Design review: an antibody Fv against Campylobacter acyl carrier protein

The target is acyl carrier protein from Campylobacter, and the chain modelled here may be only one domain of it. The binder is an antibody Fv, a heavy chain paired with a light chain. Everything said below about structure or binding was computed, and none of it was measured at the bench.

Target: MTRAEFTAWLKKLNLDKKGLSAMTGLSYNSINNWNGENKPFPSWIRSWFENYEMAQKYKALKEALGD

The site lies mostly on the target's last helix, with its neighbouring loop and a few residues from elsewhere. Target L61 and L65 give it a greasy centre, with Y58 close by. Charge surrounds them: K57 and K62 are positive, E63 and D67 negative. Target G66 and D67 form the loop at the end, while K12, L13 and N14 lie at another edge.

Starting binder (heavy chain, then light chain): VH: EVKLQQSGAELVKPGASVKLSCTASGFPITNHIIHWVKQRPGQGLEWIGRIRPRIGETKYDPKFQGKATITVDMYSNIAYLRLTSLTSEDTAVYYCGRFLIETIRFLWGAGTTVTVSS VL: DIELTQSPSSVPVTLGESVSISCRSSTSLVRKNGITALYWFLQRPGQSPQLLIYYVSDLVSGVSDRFSGSGSGTDFTLRISRVEAGDFGVYYCLQTRTEVFTFGSGTKLEIK

Co-folded model of the target and the binder:
């Protein structure tokens, strides 16, 4: 995970670091310090983004088409 | 198994009204949006509208406002499509459908053919 | 009121060829949540419509990966590689960006 990839995920999902902090329980300062170099992104962050995206799509399908 | 069973073909005169039925089997209709779609012979699909049965909320394509009325009887588990002031333009197959989130698919009835003939 | 225009209206195709079908929206189909509410259906002769692709490019489970969707905003493409006999029929795009749904005009895929 690079800084560019992380920023792209946040934009894609319409999230910011504050929202990510609220959902994960991690501090804003910890999230803000991730840089992909001496402060690497967590190994689980890509999987978290992927699962969050699936959950949002599932919710949107239910709301629009109705199950 | 879940099914939507639609009423039989209708042959009707211009100016009349018709009420098409769509019976849900294997699930309570209350919890699911029911969509209605029109297809004229040799033509494309047109979304008519839908109903949220629990709250009775309907939404229609504006071109069907005043033409179509969607209702539901939650006790009998039947959704209805009422068409009024029939013309030859209303000759079509009418489908009811429900979305199945578990498989991300639509469940459709077999369709009801309405023929408007003088 | 959102219009979806498909092109071509019909396309003759030989088995094993690849084909692309276009859907253009009169307005952006991107919702505030970032989801683009564009779907693709196939209606085979005498059958009910089958959902193939949702949200531009997401393939429904059990649908062949010979189908792929792409596009953004207002311009969308369905691509079918190595066309098989079961692929013939009429393809429709659908939008659900608003509460009033709109089907596209349809593209008939037929044997050349």
């Amino acid at each position: 995970m690079t800084r560019a990839e992380f920023t792209a995920w946040l934009k894609k999902l319409n999230l910011d670091k504050k929202g990510l902090s609220a959902m994960t329980g991690l501090s804003y300062n910890s999230i803000n310090n991730w840089n992909g170099e001496n402060k690497p992104f967590p190994s689980w962050i890509r999987s978290w983004f992927e699962n969050y995206e699936m959950a949002q799509k599932y919710k949107a399908l239910k709301e629009a088409l109705g199950d | 198994e879940v099914k939507l069973q639609q009423s039989g073909a209708e042959l009707v005169k211009p100016g009349a009204s018709v009420k098409l039925s769509c019976t849900a089997s294997g699930f309570p209709i209350t919890n699911h949006i029911i969509h209605w779609v029109k297809q004229r012979p040799g033509q494309g699909l047109e979304w008519i509208g839908r109903i949220r049965p629990r709250i009775g909320e309907t939404k229609y394509d504006p071109k069907f406002q005043g033409k179509a009325t969607i209702t539901v009887d939650m006790y009998s588990n039947i959704a209805y499509l009422r068409l009024t002031s029939l013309t030859s333009e209303d000759t079509a197959v009418y489908y009811c459908g429900r979305f199945l989130i578990e498989t991300i698919r639509f469940l459709w009835g077999a369709g009801t053919t309405v023929t408007v003939s003088s | 009121d959102i219009e979806l225009t498909q092109s071509p209206s019909s396309v003759p195709v030989t088995l094993g060829e690849s084909v692309s079908i276009s859907c253009r929206s009169s307005t952006s189909l991107v919702r505030k949540n970032g989801i683009t509410a564009l779907y693709w259906f196939l209606q085979r002769p005498g059958q009910s419509p089958q959902l193939l692709i949702y949200y531009v490019s997401d393939l429904v489970s059990g649908v062949s990966d010979r189908f792929s969707g792409s596009g953004s905003g207002t311009d969308f493409t369905l691509r079918i590689s190595r066309v098989e006999a079961g692929d013939f029929g009429v393809y429709y795009c659908l939008q659900t960006r608003t509460e009033v749904f709109t089907f596209g005009s349809g593209t008939k895929l037929e044997i050349k």

Residues are numbered sequentially along each chain as shown, not by an antibody scheme. The starting binder was the first working design, and each variant below was compared with the working design of its moment.

1. The first variant carried heavy I33Y, in CDR-H1. I33 packed against target L65 and G66. After I33Y, the binder is predicted to bind as before, and the working design was kept. Y33 held the same two target residues and added a hydrogen bond between its backbone and that of G66, while light Y39 lost its packing on L65. The larger aromatic ring was probably tolerated because it still offered nonpolar surface to L65.

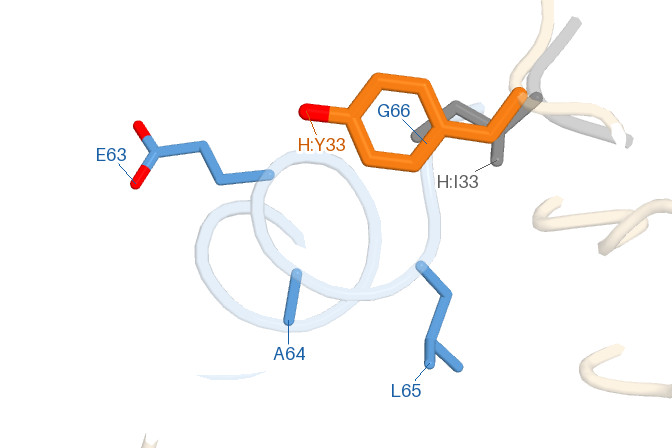
Heavy I33Y beside target E63, A64, L65 and G66, with the old side chain in gray, the new one in orange and the target's residues in blue. In every panel, a dashed line is a polar contact in that particular model; some don't hold up in repeat predictions, and the text doesn't count them.

2. Three substitutions came together: heavy F99L in CDR-H3, light N33R in CDR-L1 and light F101M in CDR-L3. F99 covered target L61 and L65, N33 only grazed N14 and A60, and F101 packed on L65. Affinity annotation (heavy F99L, light N33R, light F101M): a predicted decline from the working design, which stayed in place. L99 still reached L61 and L65 and added G66, M101 stayed on L65, and R33 brushed K12, L13 and Q56. Replacing two aromatic rings may have weakened the greasy centre, but the variant cannot say which substitution did the harm.

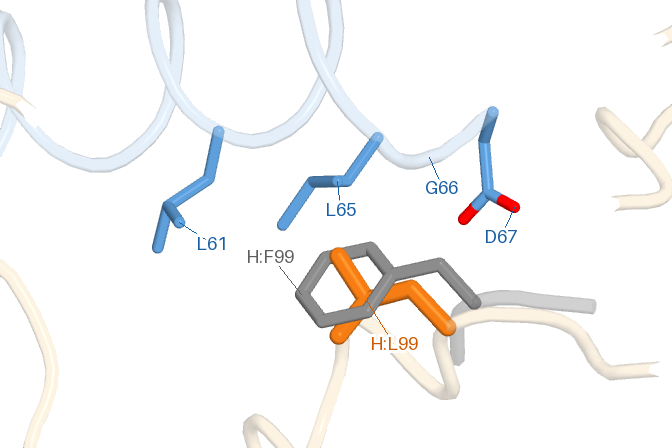
Heavy F99L beside target L61, L65, G66 and D67.

3. Light E99T changed a CDR-L3 residue that had no lasting contact with the target. What happens to binding with E99T is that it is predicted to stay put, so the substitution was not carried forward. T99 made no steady contact either, which probably explains why removing the charge mattered so little.

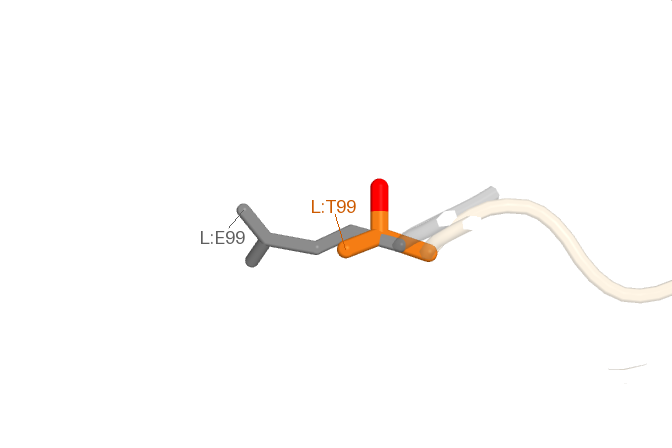
Light E99T, with no target residue close enough to be drawn.

4. Heavy T30I replaced a polar residue of CDR-H1 with a nonpolar one. T30 had no stable partner on the target. Following T30I, the target is expected to be bound as well as by the working design, which did not change. I30 found no partner either, so its added greasy surface was probably of little use here.

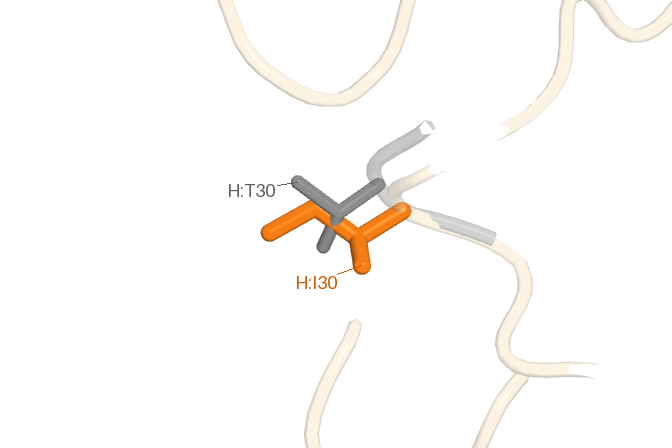
Heavy T30I, with no target residue close enough to be drawn.

5. Heavy I101Y fell in the middle of CDR-H3. I101 packed on target Y58, L61, K62 and D67, and its backbone formed a hydrogen bond to D67. Next to the working design, the I101Y variant is predicted to bind the target far worse, and it was set aside. The model no longer settled on a reliable way of docking the two proteins, so the new contacts cannot be read. The likely problem is size, since a tyrosine is much bulkier than the isoleucine that had fitted among four target residues.

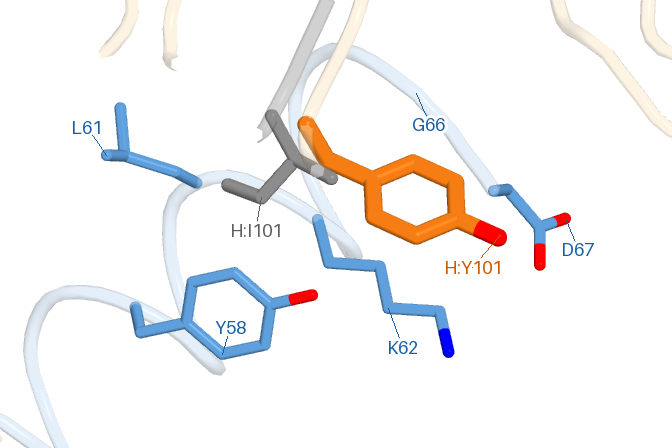
Heavy I101Y beside target Y58, L61, K62, G66 and D67.

6. This variant combined light K32P and Y39M in CDR-L1 with light D58Y in CDR-L2. K32 only skimmed target N14, Y39 packed on L61 and L65, and D58 both packed on K57 and formed a salt bridge with it. The variant looks, in the model, like a worse binder than the working design, which was retained. P32 had no steady contact and M39 kept only L65. Y58 packed on M54 and K57 and hydrogen-bonded to E53. On the heavy chain, F99 gained G66, but R98 lost its salt bridge with D67 and I101 its packing there. Losing the negative charge opposite K57 may have contributed, though the three changes cannot be separated.

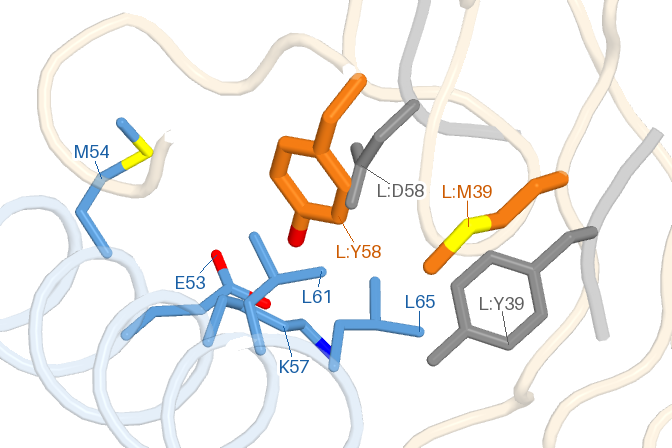
Light D58Y and light Y39M beside target E53, M54, K57, L61 and L65.

7. Heavy H35L, in CDR-H1, removed a side chain that hydrogen-bonded to the backbone of target L65. After H35L, the binder is predicted to bind as before, and H35 stayed in the working design. L35 made no steady contact. Light I35 gained packing on Q56, while at D67 the heavy H32 hydrogen bond, the R98 salt bridge and the I101 packing all disappeared. The contacts do not explain why so many losses cost so little.

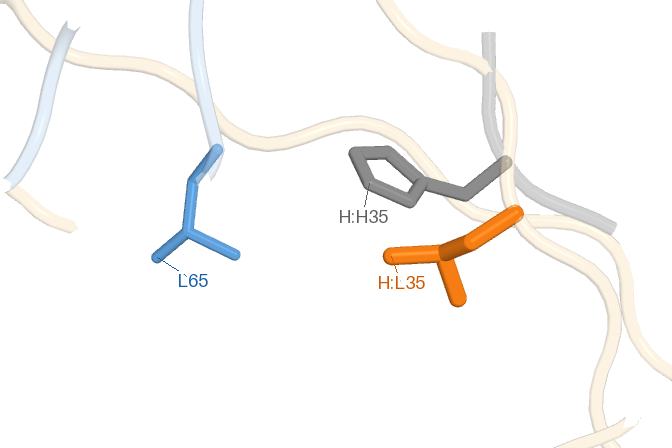
Heavy H35L beside target L65.

8. Light K32L in CDR-L1 was joined by light T96F and light F101I in CDR-L3. K32 grazed target N14, T96 lightly touched A64 and L65, and F101 packed on L65. Affinity annotation (light K32L, T96F, F101I): a large predicted decline from the working design, which was unchanged. No dependable docked arrangement emerged, so there are no new contacts to interpret. Adding bulk at 96 while removing the ring at 101 may have upset the packing near L65, but the cause remains shared among the three.

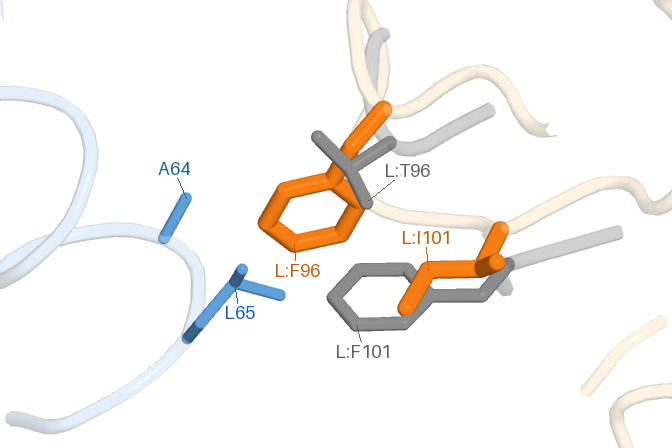
Light T96F and light F101I beside target A64 and L65.

9. Heavy R98K exchanged one positive residue of CDR-H3 for another. R98 formed a salt bridge with target D67. What happens to binding with R98K is that it is predicted to stay put, and R98 was kept. K98 made the same salt bridge, probably because the pairing depends mainly on positive charge.

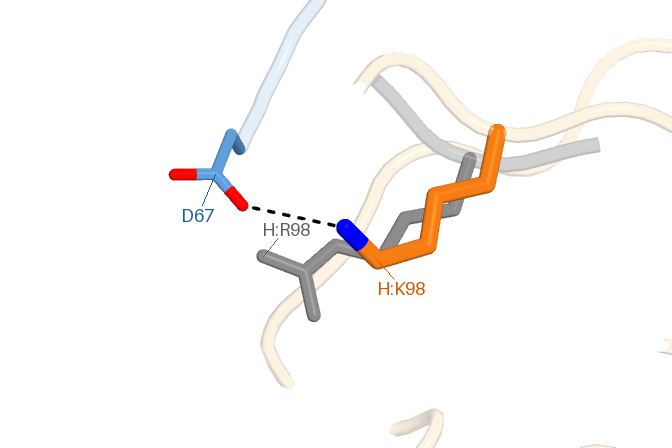
Heavy R98K beside target D67.

10. Heavy F99V tested the CDR-H3 phenylalanine alone. F99 packed on target L61 and L65. Following F99V, the target is expected to be bound far worse than by the working design, so F99 remained. The docked arrangement became unreliable and V99 has no contacts that can be trusted. Valine is nonpolar but much smaller, and probably leaves the two leucines poorly covered.

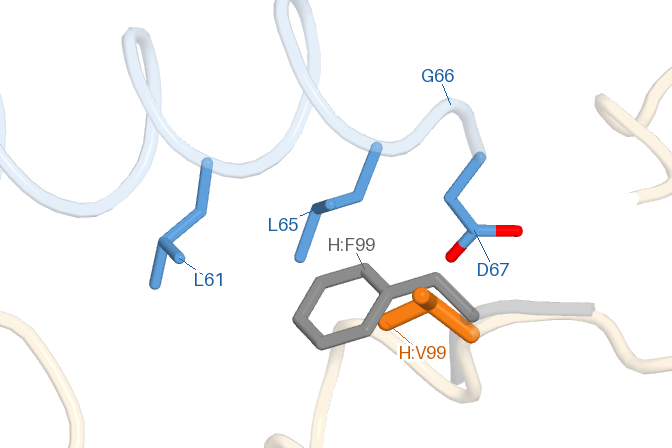
Heavy F99V beside target L61, L65, G66 and D67.

11. Heavy F99V returned with heavy I101V, also in CDR-H3, and light F101L in CDR-L3. F99 packed on target L61 and L65; I101 on Y58, L61, K62 and D67, with a backbone hydrogen bond to D67; and light F101 on L65. Next to the working design, this variant is predicted to bind the target far worse, and none of its changes was kept. Again no trustworthy docking resulted. All three side chains became smaller, which likely thinned the greasy contact, but F99V alone had already done as badly, so the other two cannot be judged.

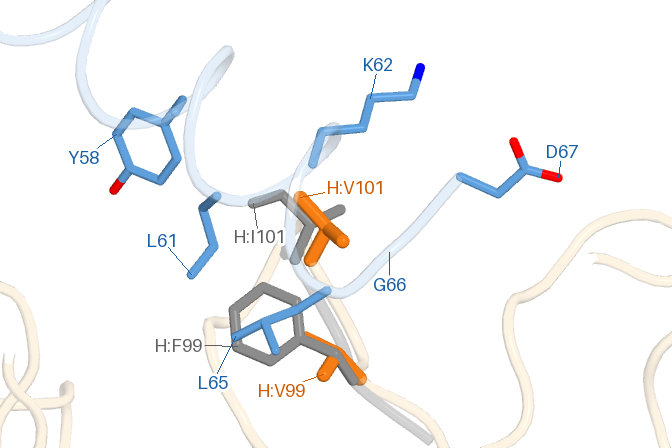
Heavy I101V and heavy F99V beside target Y58, L61, K62, L65, G66 and D67.

12. Light K32Y put an aromatic residue in CDR-L1 where K32 had only skimmed target N14. The K32Y variant looks, by prediction, like neither a better nor a worse binder than the working design, which stayed as it was. The backbone of Y32 hydrogen-bonded to N14, and heavy F99 gained G66. Heavy H32 and R98 lost their polar contacts with D67, and I101 its packing there. These gains and losses may have offset one another.

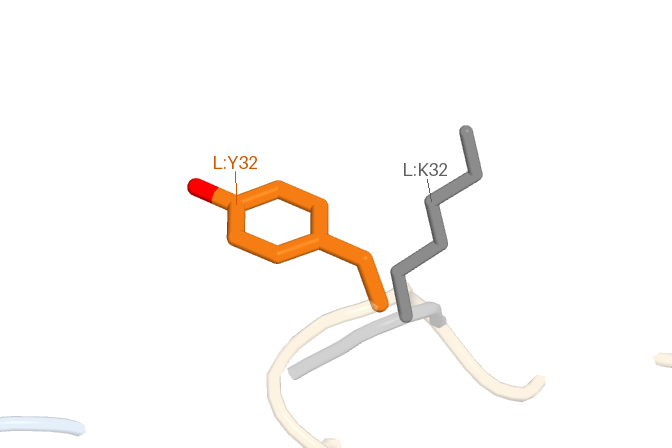
Light K32Y, with no target residue close enough to be drawn.

13. Heavy T30I appeared again, now with heavy H32K in CDR-H1 and light R31L in CDR-L1. T30 and R31 had no steady contact, while H32 hydrogen-bonded to target D67. After these three substitutions, the binder is predicted to bind more tightly, and all three were carried forward. Heavy K32 packed on D67 and its side chain hydrogen-bonded to the D67 backbone. Heavy R98 exchanged its salt bridge with D67 for a hydrogen bond to that residue's backbone. On the light chain, I35 gained Q56, L31 just reached A60, and Y55 lost A60. A positive lysine beside negative D67 is a plausible source of the gain, but R31L was never tested alone; T30I by itself had changed nothing.

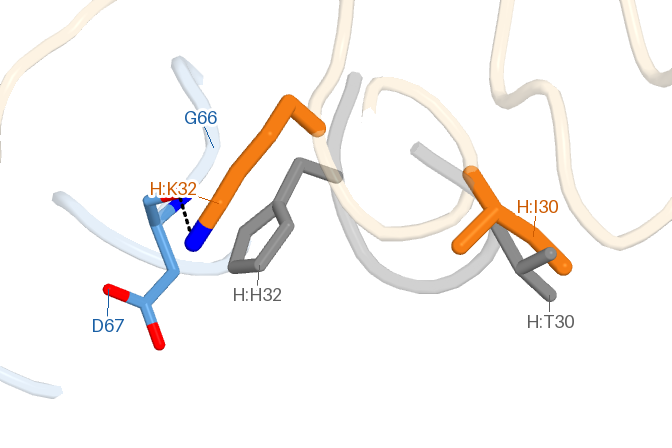
Heavy H32K and heavy T30I beside target G66 and D67.

14. Light F101Y altered the CDR-L3 aromatic that packed on target L65. Affinity annotation (light F101Y): a predicted improvement over the working design, so Y101 was adopted. Its side chain hydrogen-bonded to the backbone of A64 and packed on A64, while heavy H35 gained packing on L65. Tyrosine keeps the aromatic ring and adds a polar group, which probably accounts for the gain.

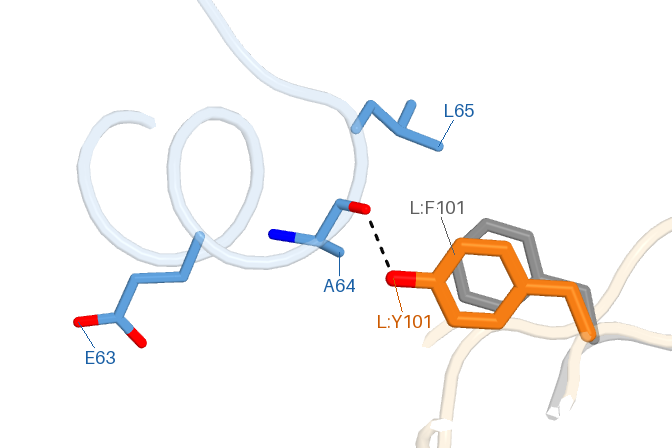
Light F101Y beside target E63, A64 and L65.

15. Heavy F99Y made the matching exchange in CDR-H3, where F99 packed on target L61 and L65. What happens to binding with F99Y is that it is predicted to go down, and by a large margin, so F99 stayed. Y99 still packed on both leucines, and light N33 gained Q56. However, heavy I101 and I104 lost L61, and heavy R98 lost its hydrogen bond to the D67 backbone. A polar hydroxyl is probably unwelcome in this greasy part of the interface.

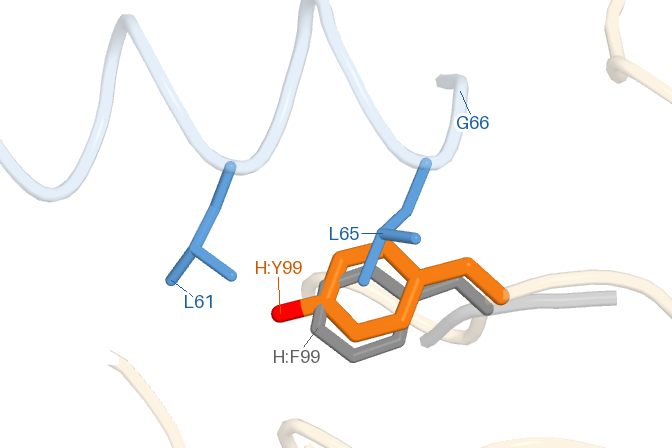
Heavy F99Y beside target L61, L65 and G66.

16. Heavy E102K reversed a charge in CDR-H3. E102 had sat near like-charged target D67 in the starting binder, but had no steady contact in the current working design. Following E102K, the target is expected to be bound as well as by the working design, which was left alone. K102 made no steady contact, so its favorable charge was probably not put to use.

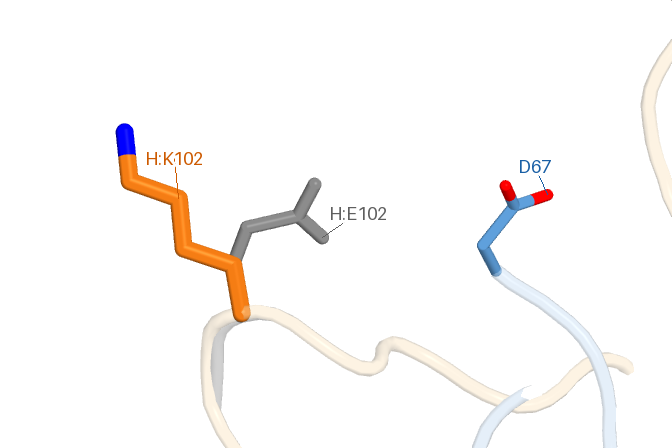
Heavy E102K beside target D67.

17. Light Y55S greatly shortened a CDR-L2 side chain. Y55 packed on target K57, A60 and L61 and hydrogen-bonded to the L61 backbone. Next to the working design, the Y55S variant is predicted to bind the target better, and S55 was carried forward. S55 kept only K57; neighbouring D58 gained packing on K57, and heavy R98 lost its hydrogen bond to the D67 backbone. With more contacts lost than gained, the contacts do not explain the improvement.

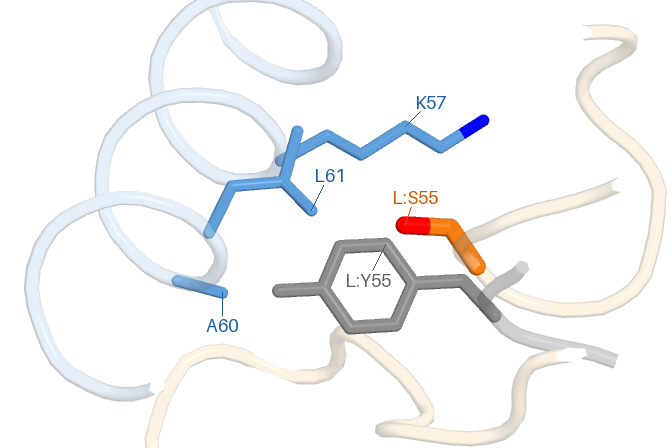
Light Y55S beside target K57, A60 and L61.

The last working design was the overall best, predicted to bind far better than the starting binder. It carries heavy T30I and H32K with light R31L, Y55S and F101Y.

Final binder (heavy chain, then light chain): VH: EVKLQQSGAELVKPGASVKLSCTASGFPIINKIIHWVKQRPGQGLEWIGRIRPRIGETKYDPKFQGKATITVDMYSNIAYLRLTSLTSEDTAVYYCGRFLIETIRFLWGAGTTVTVSS VL: DIELTQSPSSVPVTLGESVSISCRSSTSLVLKNGITALYWFLQRPGQSPQLLIYSVSDLVSGVSDRFSGSGSGTDFTLRISRVEAGDFGVYYCLQTRTEVYTFGSGTKLEIK

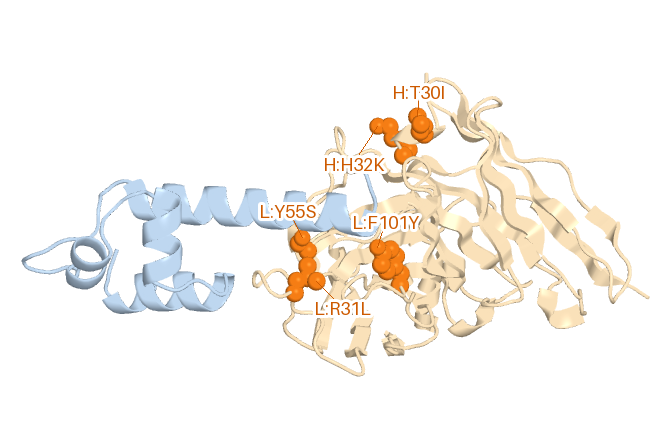
The whole final complex, with the target in pale blue, the binder in pale orange and the side chains that differ from the start as orange spheres.

What this target wants, as far as the predictions go, is a greasy core with well-placed charge around it. Heavy F99 carries the centre, over target L61 and L65. The predictions favor phenylalanine there: valine and tyrosine each did far worse alone, and leucine appeared only in a weaker combination. Heavy I101 should stay a medium-sized nonpolar residue. Tyrosine is best avoided there, while valine was never tested alone.

Near target D67, the predictions favor positive side chains. Lysine and arginine served equally well at heavy 98, and lysine at heavy 32 belonged to an improved combination. Yet single contacts with D67 were sometimes lost at no predicted cost, so they look supportive rather than decisive.

On the light chain, position 101 favors tyrosine, which keeps a ring near A64 and L65 and adds a hydrogen bond; the aliphatic replacements fared poorly, but always in company. Position 55 favors small, polar serine, for reasons still unclear. Keeping D58 opposite K57 is sensible on charge, though its replacement was never isolated. Heavy 30 and 102 and light 99 offer little leverage, since changes there alone made no predicted difference.